The binder covers a patch of ENT26_16975, a putative regulatory protein from Chloroflexota, where a helical face meets strands and loops. Hydrophobic side chains lie there alongside arginines, a histidine and an aspartate.

The target sequence, possibly a single domain of the protein, is: MNVALVHVGFGNVVALNRLLAIVAPESAPVRRLMRHAAERELTIDATCGHKTKAVLVLDTGAIVLSALSPETIANRVRNPRDARAEREPRSETEDL

The starting binder, a nanobody, is: EVQLVESGGGLVQAGGSLRLSCVASGINFDLYSMAWYRQPPGNERDWVATILSELTFYADSVKGRFTVSRDNAKNTLYLQMNSLEPEDTATYYCWDGLKRIWGQGTLVTVSS

Predicted complex (target, then binder):
């Protein structure tokens, strides 16, 4: 089975067929989602200690926290062979 | 054991509305992650909508027309379907993301 992957920072990847949404963490409903997922042990922290910039929502109800912005991750989804995912970040405000 | 039972399907004219219900029964039920899927005749099952915590997510084909919601006091998941089109004809399934179980399905037929 071939499963497309998207890079979410620090060498971590997520299977694209499991991904429902990529949302920013700033709104109150998303912050509550993060708390509710943590209470159920459904959080995968891929930030490596950096500020969370995106929450990836999986079809299982688990979430992945990323230090990459939703736009950065979405661009990588559109370009699955984008070599930028394996290269240095372009900007501290946009990438890792 | 947890069971999911869908209801509310039927025959409806294009442009009409229908509300599906999915009642969860059993002990220790948690509606945290619930979804609707549909299987059109002769096709694979497609994702329709998910409610996760307080957030809702929709397939592009139903966005703006369908609304997923739940009532925790009644252990019930709802799908409000408006502006129905013949392409919405399918068996609709409720899915519990935590327990990973399906309901039996309810048939929706949209006639032109």
């Amino acid at each position: 089975m071939n499963v497309a992957l998207v890079h979410v920072g620090f060498g971590n990847v997520v299977a694209l067929n499991r991904l429902l949404a990529i949302v920013a963490p700033e709104s109150a409903p998303v912050r509550r989602l993060m708390r509710h997922a943590a209470e159920r042990e459904l959080t995968i922290d891929a930030t490596c200690g950096h500020k969370t910039k995106a929450v990836l929502v999986l079809d299982t109800g688990a979430i992945v926290l990323s230090a990459l912005s939703p736009e950065t991750i979405a661009n990588r989804v559109r370009n699955p062979r984008d070599a930028r995912a394996e290269r240095e970040p372009r900007s501290e405000t946009e990438d890792l | 054991e947890v069971q999911l039972v869908e209801s509310g399907g039927g025959l409806v004219q294009a442009g009409g509305s229908l509300r599906l219900s999915c009642v969860a029964s059993g002990i220790n039920f948690d509606l945290y992650s619930m979804a609707w899927y549909r299987q059109p005749p002769g096709n694979e099952r497609d994702w329709v909508a998910t409610i996760l915590s307080e957030l809702t997510f929709y397939a592009d084909s139903v966005k703006g027309r369908f609304t997923v919601s739940r009532d925790n006091a009644k252990n019930t998941l709802y799908l409000q379907m408006n502006s129905l089109e013949p392409e919405d004809t399918a068996t609709y399934y409720c899915w519990d993301g935590l327990k990973r179980i399906w309901g039996q399905g309810t048939l929706v037929t949209v006639s032109s």

Numbering runs sequentially along each chain, without an antibody scheme. All structures and binding effects here are computed estimates, untested by experiment. Each variant is built on, and compared with, the best design so far, called the incumbent.

Were the binder to carry Ser53→Phe in CDR2, how would it fare against the starting design? Likely worse. The serine rests against the target's Leu33 and hydrogen-bonds to its His36. Phenylalanine touches both and reaches the target's Arg32, but loses the hydrogen bond, which the extra packing apparently cannot replace.

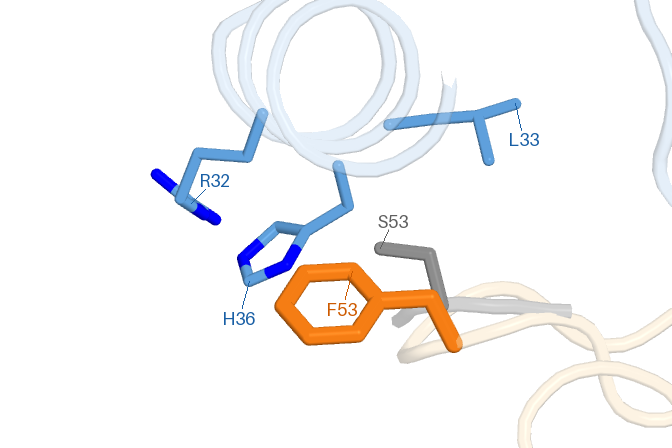
Ser53→Phe is shown with the old side chain in gray, the new one in orange and the target's Arg32, Leu33 and His36 in blue. Each close-up shows one of several predicted models, with close polar atoms joined by dashes; the text goes by what most predictions agree on, which may be fewer bonds.

Where does Ser53→Asp stand relative to the incumbent? Ahead in predicted binding, so it is carried forward. Aspartate retains the contact with the target's Leu33 and the hydrogen bond to His36, and now packs against that histidine too. A short, negatively charged acceptor plausibly suits a helical face bearing histidine and arginines.

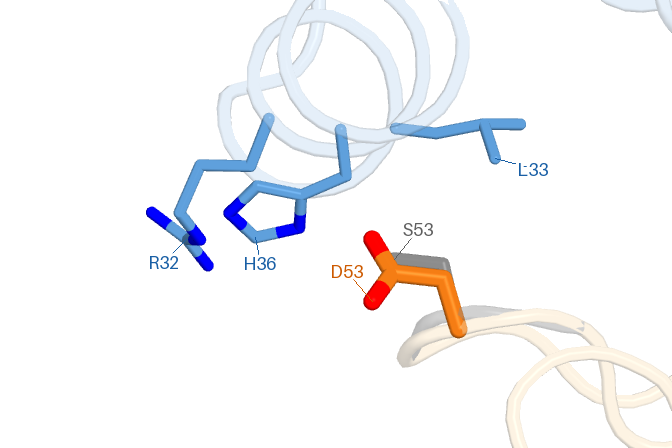
Ser53→Asp is shown with the target's Arg32, Leu33 and His36.

Would Tyr32→Thr in CDR1 be preferred over the incumbent? No, it is predicted to bind far worse. The tyrosine lies against the target's Leu33, Arg40 and Leu42, whereas threonine only grazes Arg40. The binder's Glu54 and Leu55 pick up the target's Pro29 and Val30, respectively, but that seems poor compensation for the missing ring.

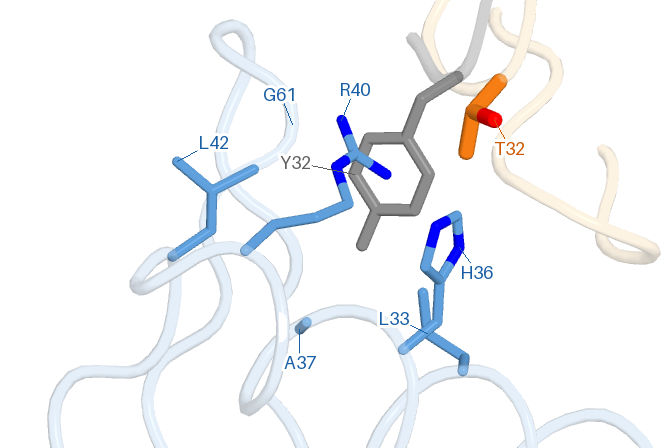
Tyr32→Thr is shown with the target's Leu33, His36, Ala37, Arg40, Leu42 and Gly61.

How would a binder carrying Leu52→Tyr in CDR2 fare? Likely worse than the incumbent. Leucine nestles against the target's Leu33, Val57 and Gly61. Tyrosine gains a hydrogen bond to the Gly61 backbone and keeps Val57, but gives up Leu33. The long, flat ring may fit this spot less well than a branched chain.

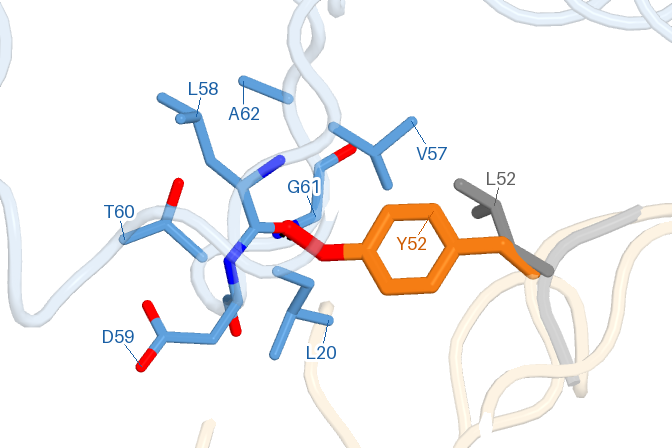
Leu52→Tyr is shown near the target's Leu20 and its stretch from Val57 to Ala62.

Where does the CDR2 variant Leu55→Ile stand? About level with the incumbent in predicted binding, and it is not adopted. Leucine touches the target's Pro29, and isoleucine adds Val30 and Leu33. The wider contact brings no clear benefit, suggesting that either hydrophobic shape serves here.

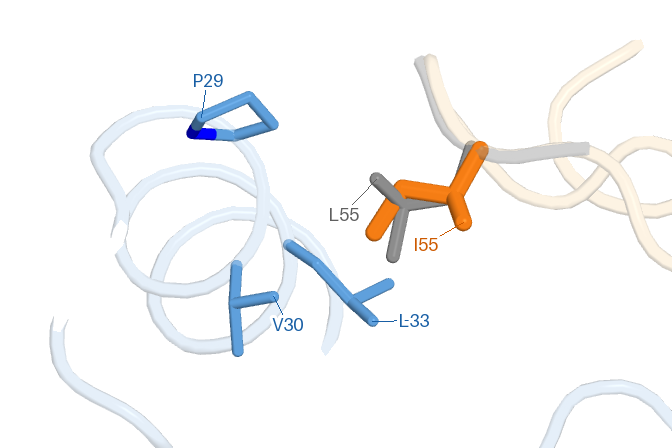
Leu55→Ile is shown with the target's Pro29, Val30 and Leu33.

Would Thr50→His in CDR2 be preferred? Yes, it is predicted to bind better and becomes the incumbent, with Asp53 retained. Like threonine, histidine contacts the target's Leu20, but it also reaches Asp59 and hydrogen-bonds to its backbone. The binder's Ser33 now bonds to that backbone too, its Trp95 settles against Asp59, and its Phe57 trades the target's Val57 for Leu20. The longer polar side chain seems to help anchor this target loop.

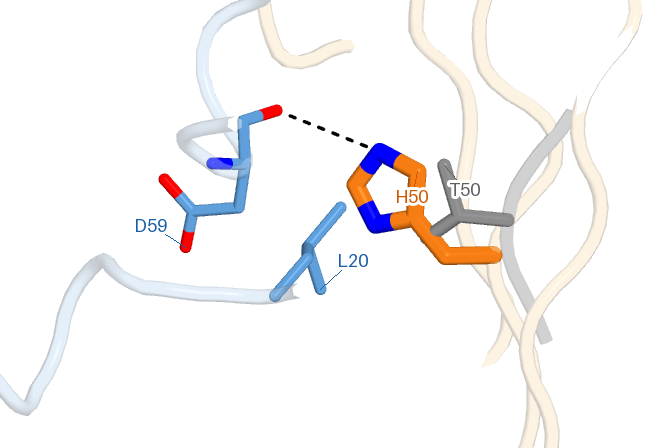
Thr50→His is shown with the target's Leu20 and Asp59.

Were the binder to carry Leu98→Asn in CDR3, how would it fare? Likely worse than the incumbent. Both side chains merely brush the target's Leu42 and Thr60, so the contacts do not explain the drop.

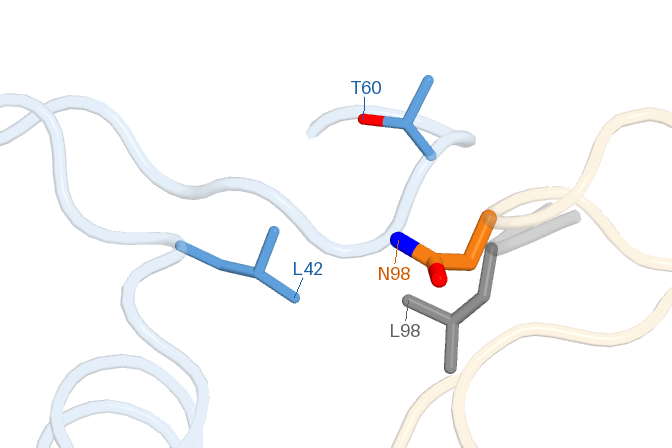
Leu98→Asn is shown with the target's Leu42 and Thr60.

Where does Tyr32→His stand relative to the incumbent? Far behind in predicted binding. Here the tyrosine packs against the target's Leu33, Arg40, Leu42 and Gly61 and hydrogen-bonds to the Gly61 backbone, while histidine holds no lasting contact. The binder's Leu31 gains the target's His36 and Arg40, and its Ser33 gains Thr60, but its Leu52 loses Val57. A smaller, more polar ring appears unable to fill tyrosine's place.

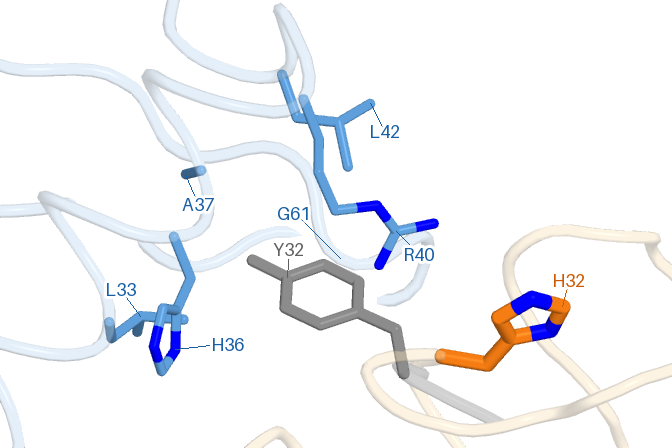
Tyr32→His is shown with the target's Leu33, His36, Ala37, Arg40, Leu42 and Gly61.

Would Leu52→Phe be preferred over the incumbent? No, its predicted binding is far worse. Phenylalanine keeps leucine's contacts with the target's Val57 and Gly61 and adds Leu33 and Ile63. However, the binder's Ser33 and His50 lose their hydrogen bonds to the target's Asp59 backbone, and its Tyr32 stops packing on Gly61. The ring probably makes room for itself at its neighbors' expense.

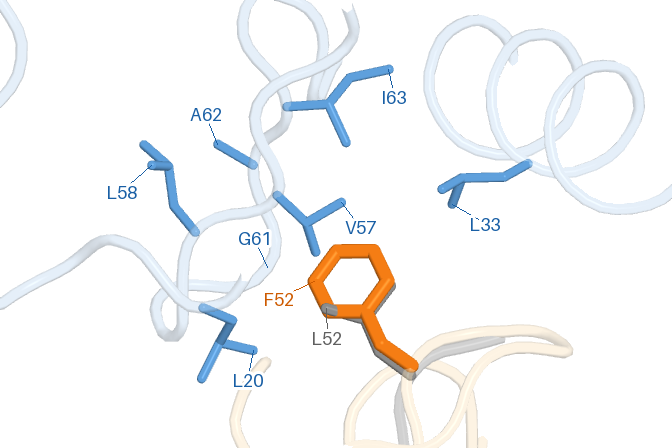
Leu52→Phe is shown among target residues including Leu33, Val57, Gly61 and Ile63.

How would a binder with Gly97→Tyr in CDR3 fare? Likely worse than the incumbent. Glycine scarcely meets the target's Asp59 and Thr60, while tyrosine presses against both. The binder's Ser33 and Leu98 gain the target's Thr60 and Leu42, respectively, but its Trp95 loses Asp59 and its Tyr32 loses Leu33. The added bulk may displace more useful contacts than it creates.

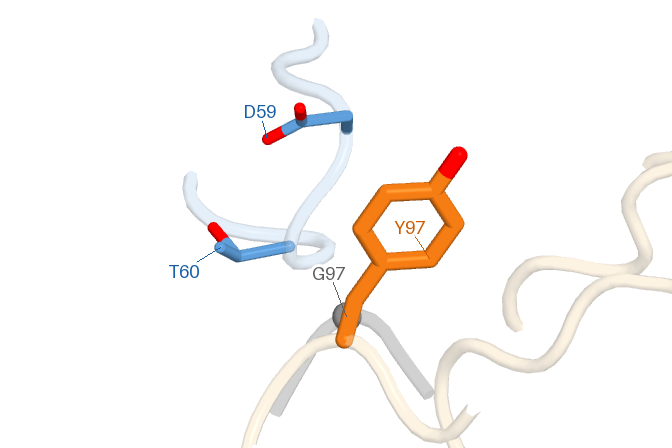
Gly97→Tyr is shown with the target's Asp59 and Thr60.

Where does Leu98→Pro stand? Behind the incumbent in predicted binding. Leucine's faint contact with the target's Leu42 disappears, leaving only a light touch on Thr60. That small change explains little, and since asparagine also fares worse, leucine may help support the shape of CDR3.

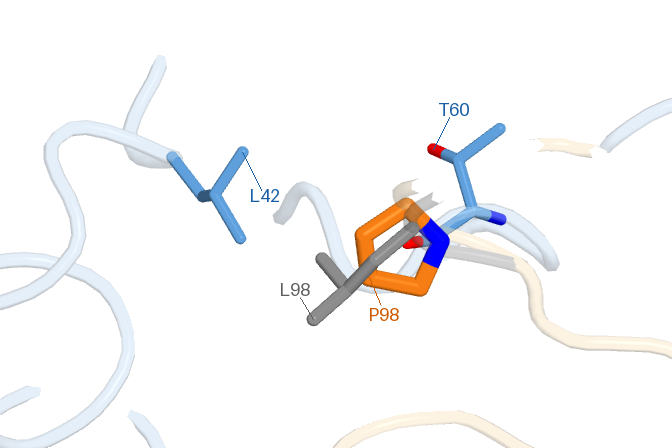
Leu98→Pro is shown with the target's Leu42 and Thr60.

Would Leu52→Ser be preferred? No, the incumbent is predicted to bind better. Leucine's packing on the target's Val57 and Gly61 dwindles to glancing contact with these and Leu33. The binder's Ser33 and Asp53 form hydrogen bonds to the target's backbone at Gly61 and Leu33, respectively, and its Leu55 reaches Leu33. Even so, serine seems too small and polar for a site where aromatic rings seem too large.

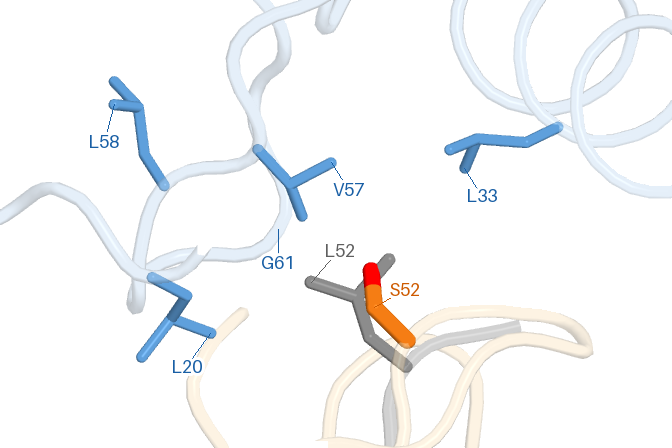
Leu52→Ser is shown with the target's Leu20, Leu33, Val57, Leu58 and Gly61.

Were the binder to carry Arg100→Thr in CDR3, how would it fare? Likely on par with the incumbent, which stays in place. The arginine sits close to the target's Arg18, another positive charge, whereas threonine makes no persistent contact. Removing the apparent repulsion changes little, perhaps because flexible, water-exposed charges interact weakly.

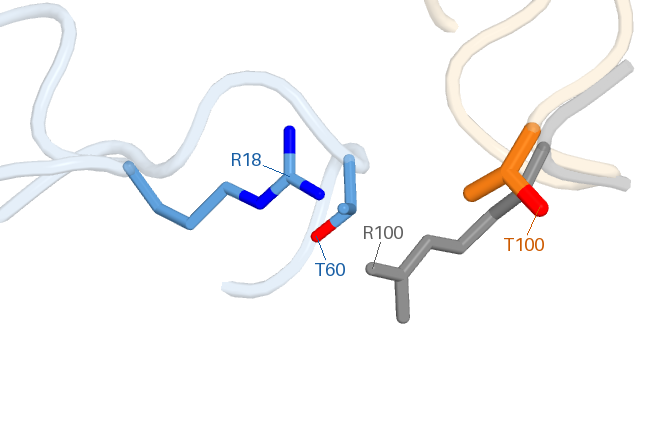
Arg100→Thr is shown with the target's Arg18 and Thr60.

Where does Asp53→Leu stand relative to the incumbent? Behind it in predicted binding. Leucine still touches the target's Leu33 and His36 and adds Arg32, but cannot hydrogen-bond to the histidine. The binder's Glu54 also shifts its packing from the target's Arg32 to Pro29. Leucine is close to aspartate in shape, so the loss probably reflects the missing polar group.

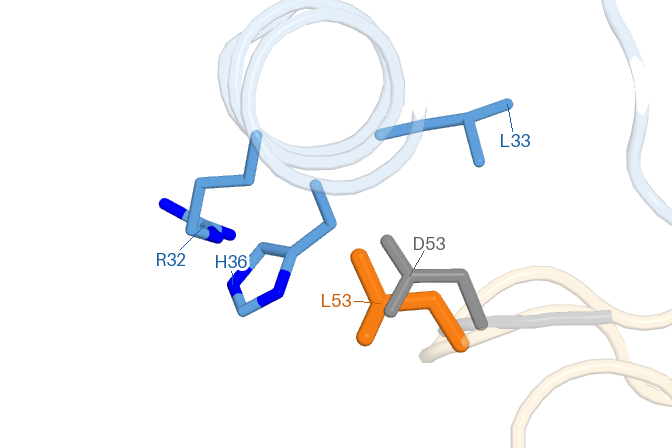
Asp53→Leu is shown with the target's Arg32, Leu33 and His36.

Would Gly97→Phe be preferred over the incumbent? No, it is predicted to bind worse. The ring lies against the target's Asp59, which glycine only skims. The binder's Ser33, Leu52 and Leu98 gain the target's Thr60, Asp59 and Leu42, respectively, yet its Trp95 again loses Asp59. Both aromatic swaps share that loss, which suggests crowding.

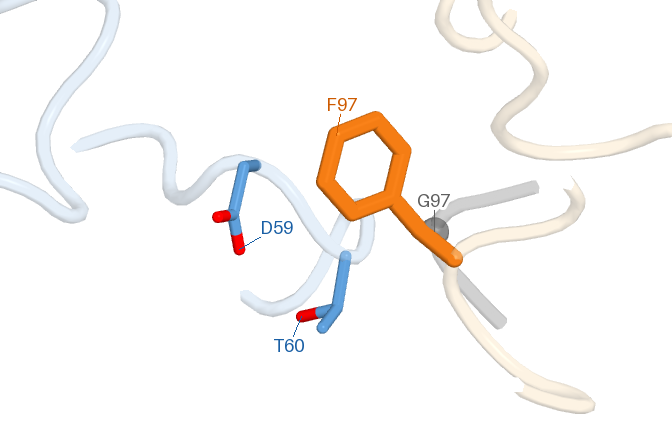
Gly97→Phe is shown with the target's Asp59 and Thr60.

How would a binder carrying Tyr32→Phe fare? Likely worse than the incumbent. Phenylalanine preserves the packing on the target's Leu33, Arg40, Leu42 and Gly61 and adds His36 and Ala37, but has no hydroxyl to bond to the Gly61 backbone. The setback is milder than with threonine or histidine, suggesting that the large ring does much of the work and the hydroxyl adds to it.

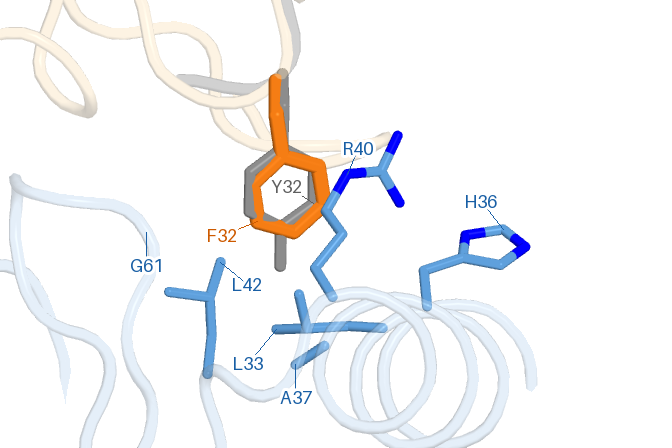
Tyr32→Phe is shown with the target's Leu33, His36, Ala37, Arg40, Leu42 and Gly61.

Where does Asp53→Tyr stand? Far behind the incumbent in predicted binding. Tyrosine keeps contact with the target's Leu33 and His36 and reaches Arg32, but despite its hydroxyl, the hydrogen bond to His36 is gone. That loss is shared with phenylalanine and leucine, so the contacts alone do not explain why this drop is so steep.

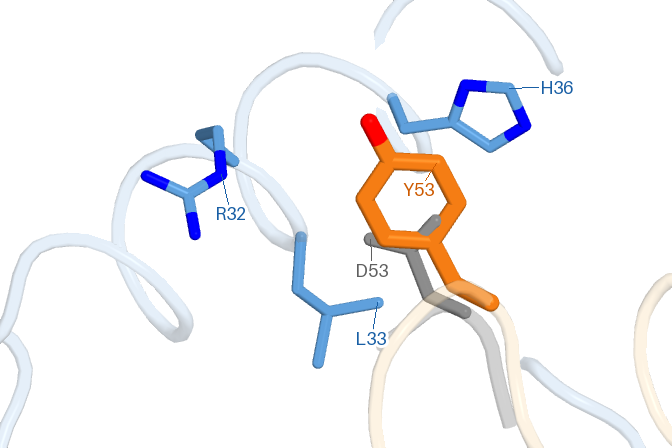
Asp53→Tyr is shown with the target's Arg32, Leu33 and His36.

Would Asp30→Asn in CDR1 be preferred? No, the incumbent is predicted to bind better. Aspartate forms a salt bridge with the target's Arg40, while neutral asparagine finds no stable partner. The binder's Tyr32 also loses the target's Leu33, although its Leu98 gains Leu42. With size nearly unchanged, the missing charge is the likely cause.

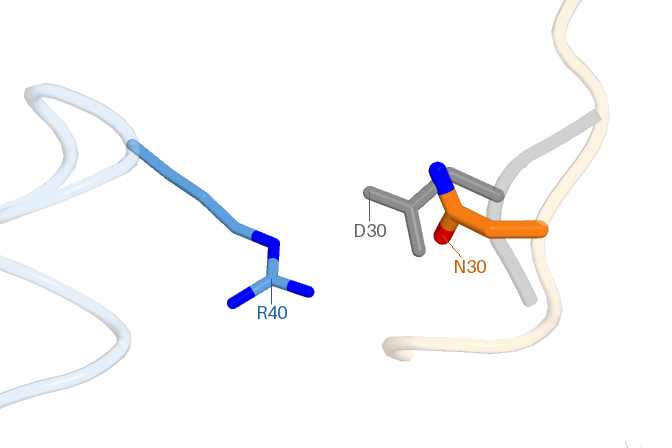
Asp30→Asn is shown with the target's Arg40.

The best design overall carries Thr50→His + Ser53→Asp. It is predicted to bind far better than the starting design, and its interface is modeled with confidence.

Its sequence is: EVQLVESGGGLVQAGGSLRLSCVASGINFDLYSMAWYRQPPGNERDWVAHILDELTFYADSVKGRFTVSRDNAKNTLYLQMNSLEPEDTATYYCWDGLKRIWGQGTLVTVSS

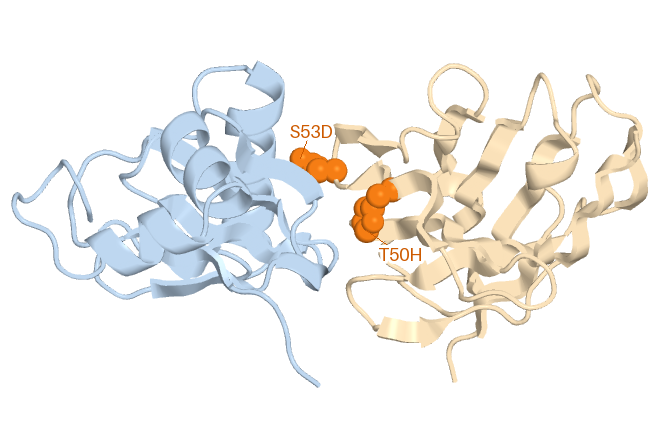
The final complex is shown with the target in pale blue, the binder in pale orange and the side chains of Thr50→His + Ser53→Asp as orange spheres.

Against this target, the predictions favor a tyrosine at binder position 32, packing among the target's Leu33, Arg40 and Leu42 and bonding to the Gly61 backbone. They favor histidine at binder position 50, which joins the binder's Ser33 in holding the target's Asp59 backbone, and a medium-sized aliphatic leucine at 52 against the target's Val57 and Gly61.

Along the target's helical face, the models prefer short acidic side chains at binder positions 53 and 30, for a hydrogen bond to His36 and a salt bridge to Arg40. The binder's Glu54 pairs with the target's Arg32, and its Trp47 and Phe57 cover Leu20, though no swap tests these directly. In CDR3, Gly97 and Leu98 are favored over the alternatives tried, while binder positions 55 and 100 tolerate isoleucine and threonine, respectively.

The predictions argue against aromatic rings at binder positions 52, 53 and 97, smaller side chains at 32 and 52, and removing the charge at 30. Above all, they disfavor buying extra packing at the cost of existing hydrogen bonds.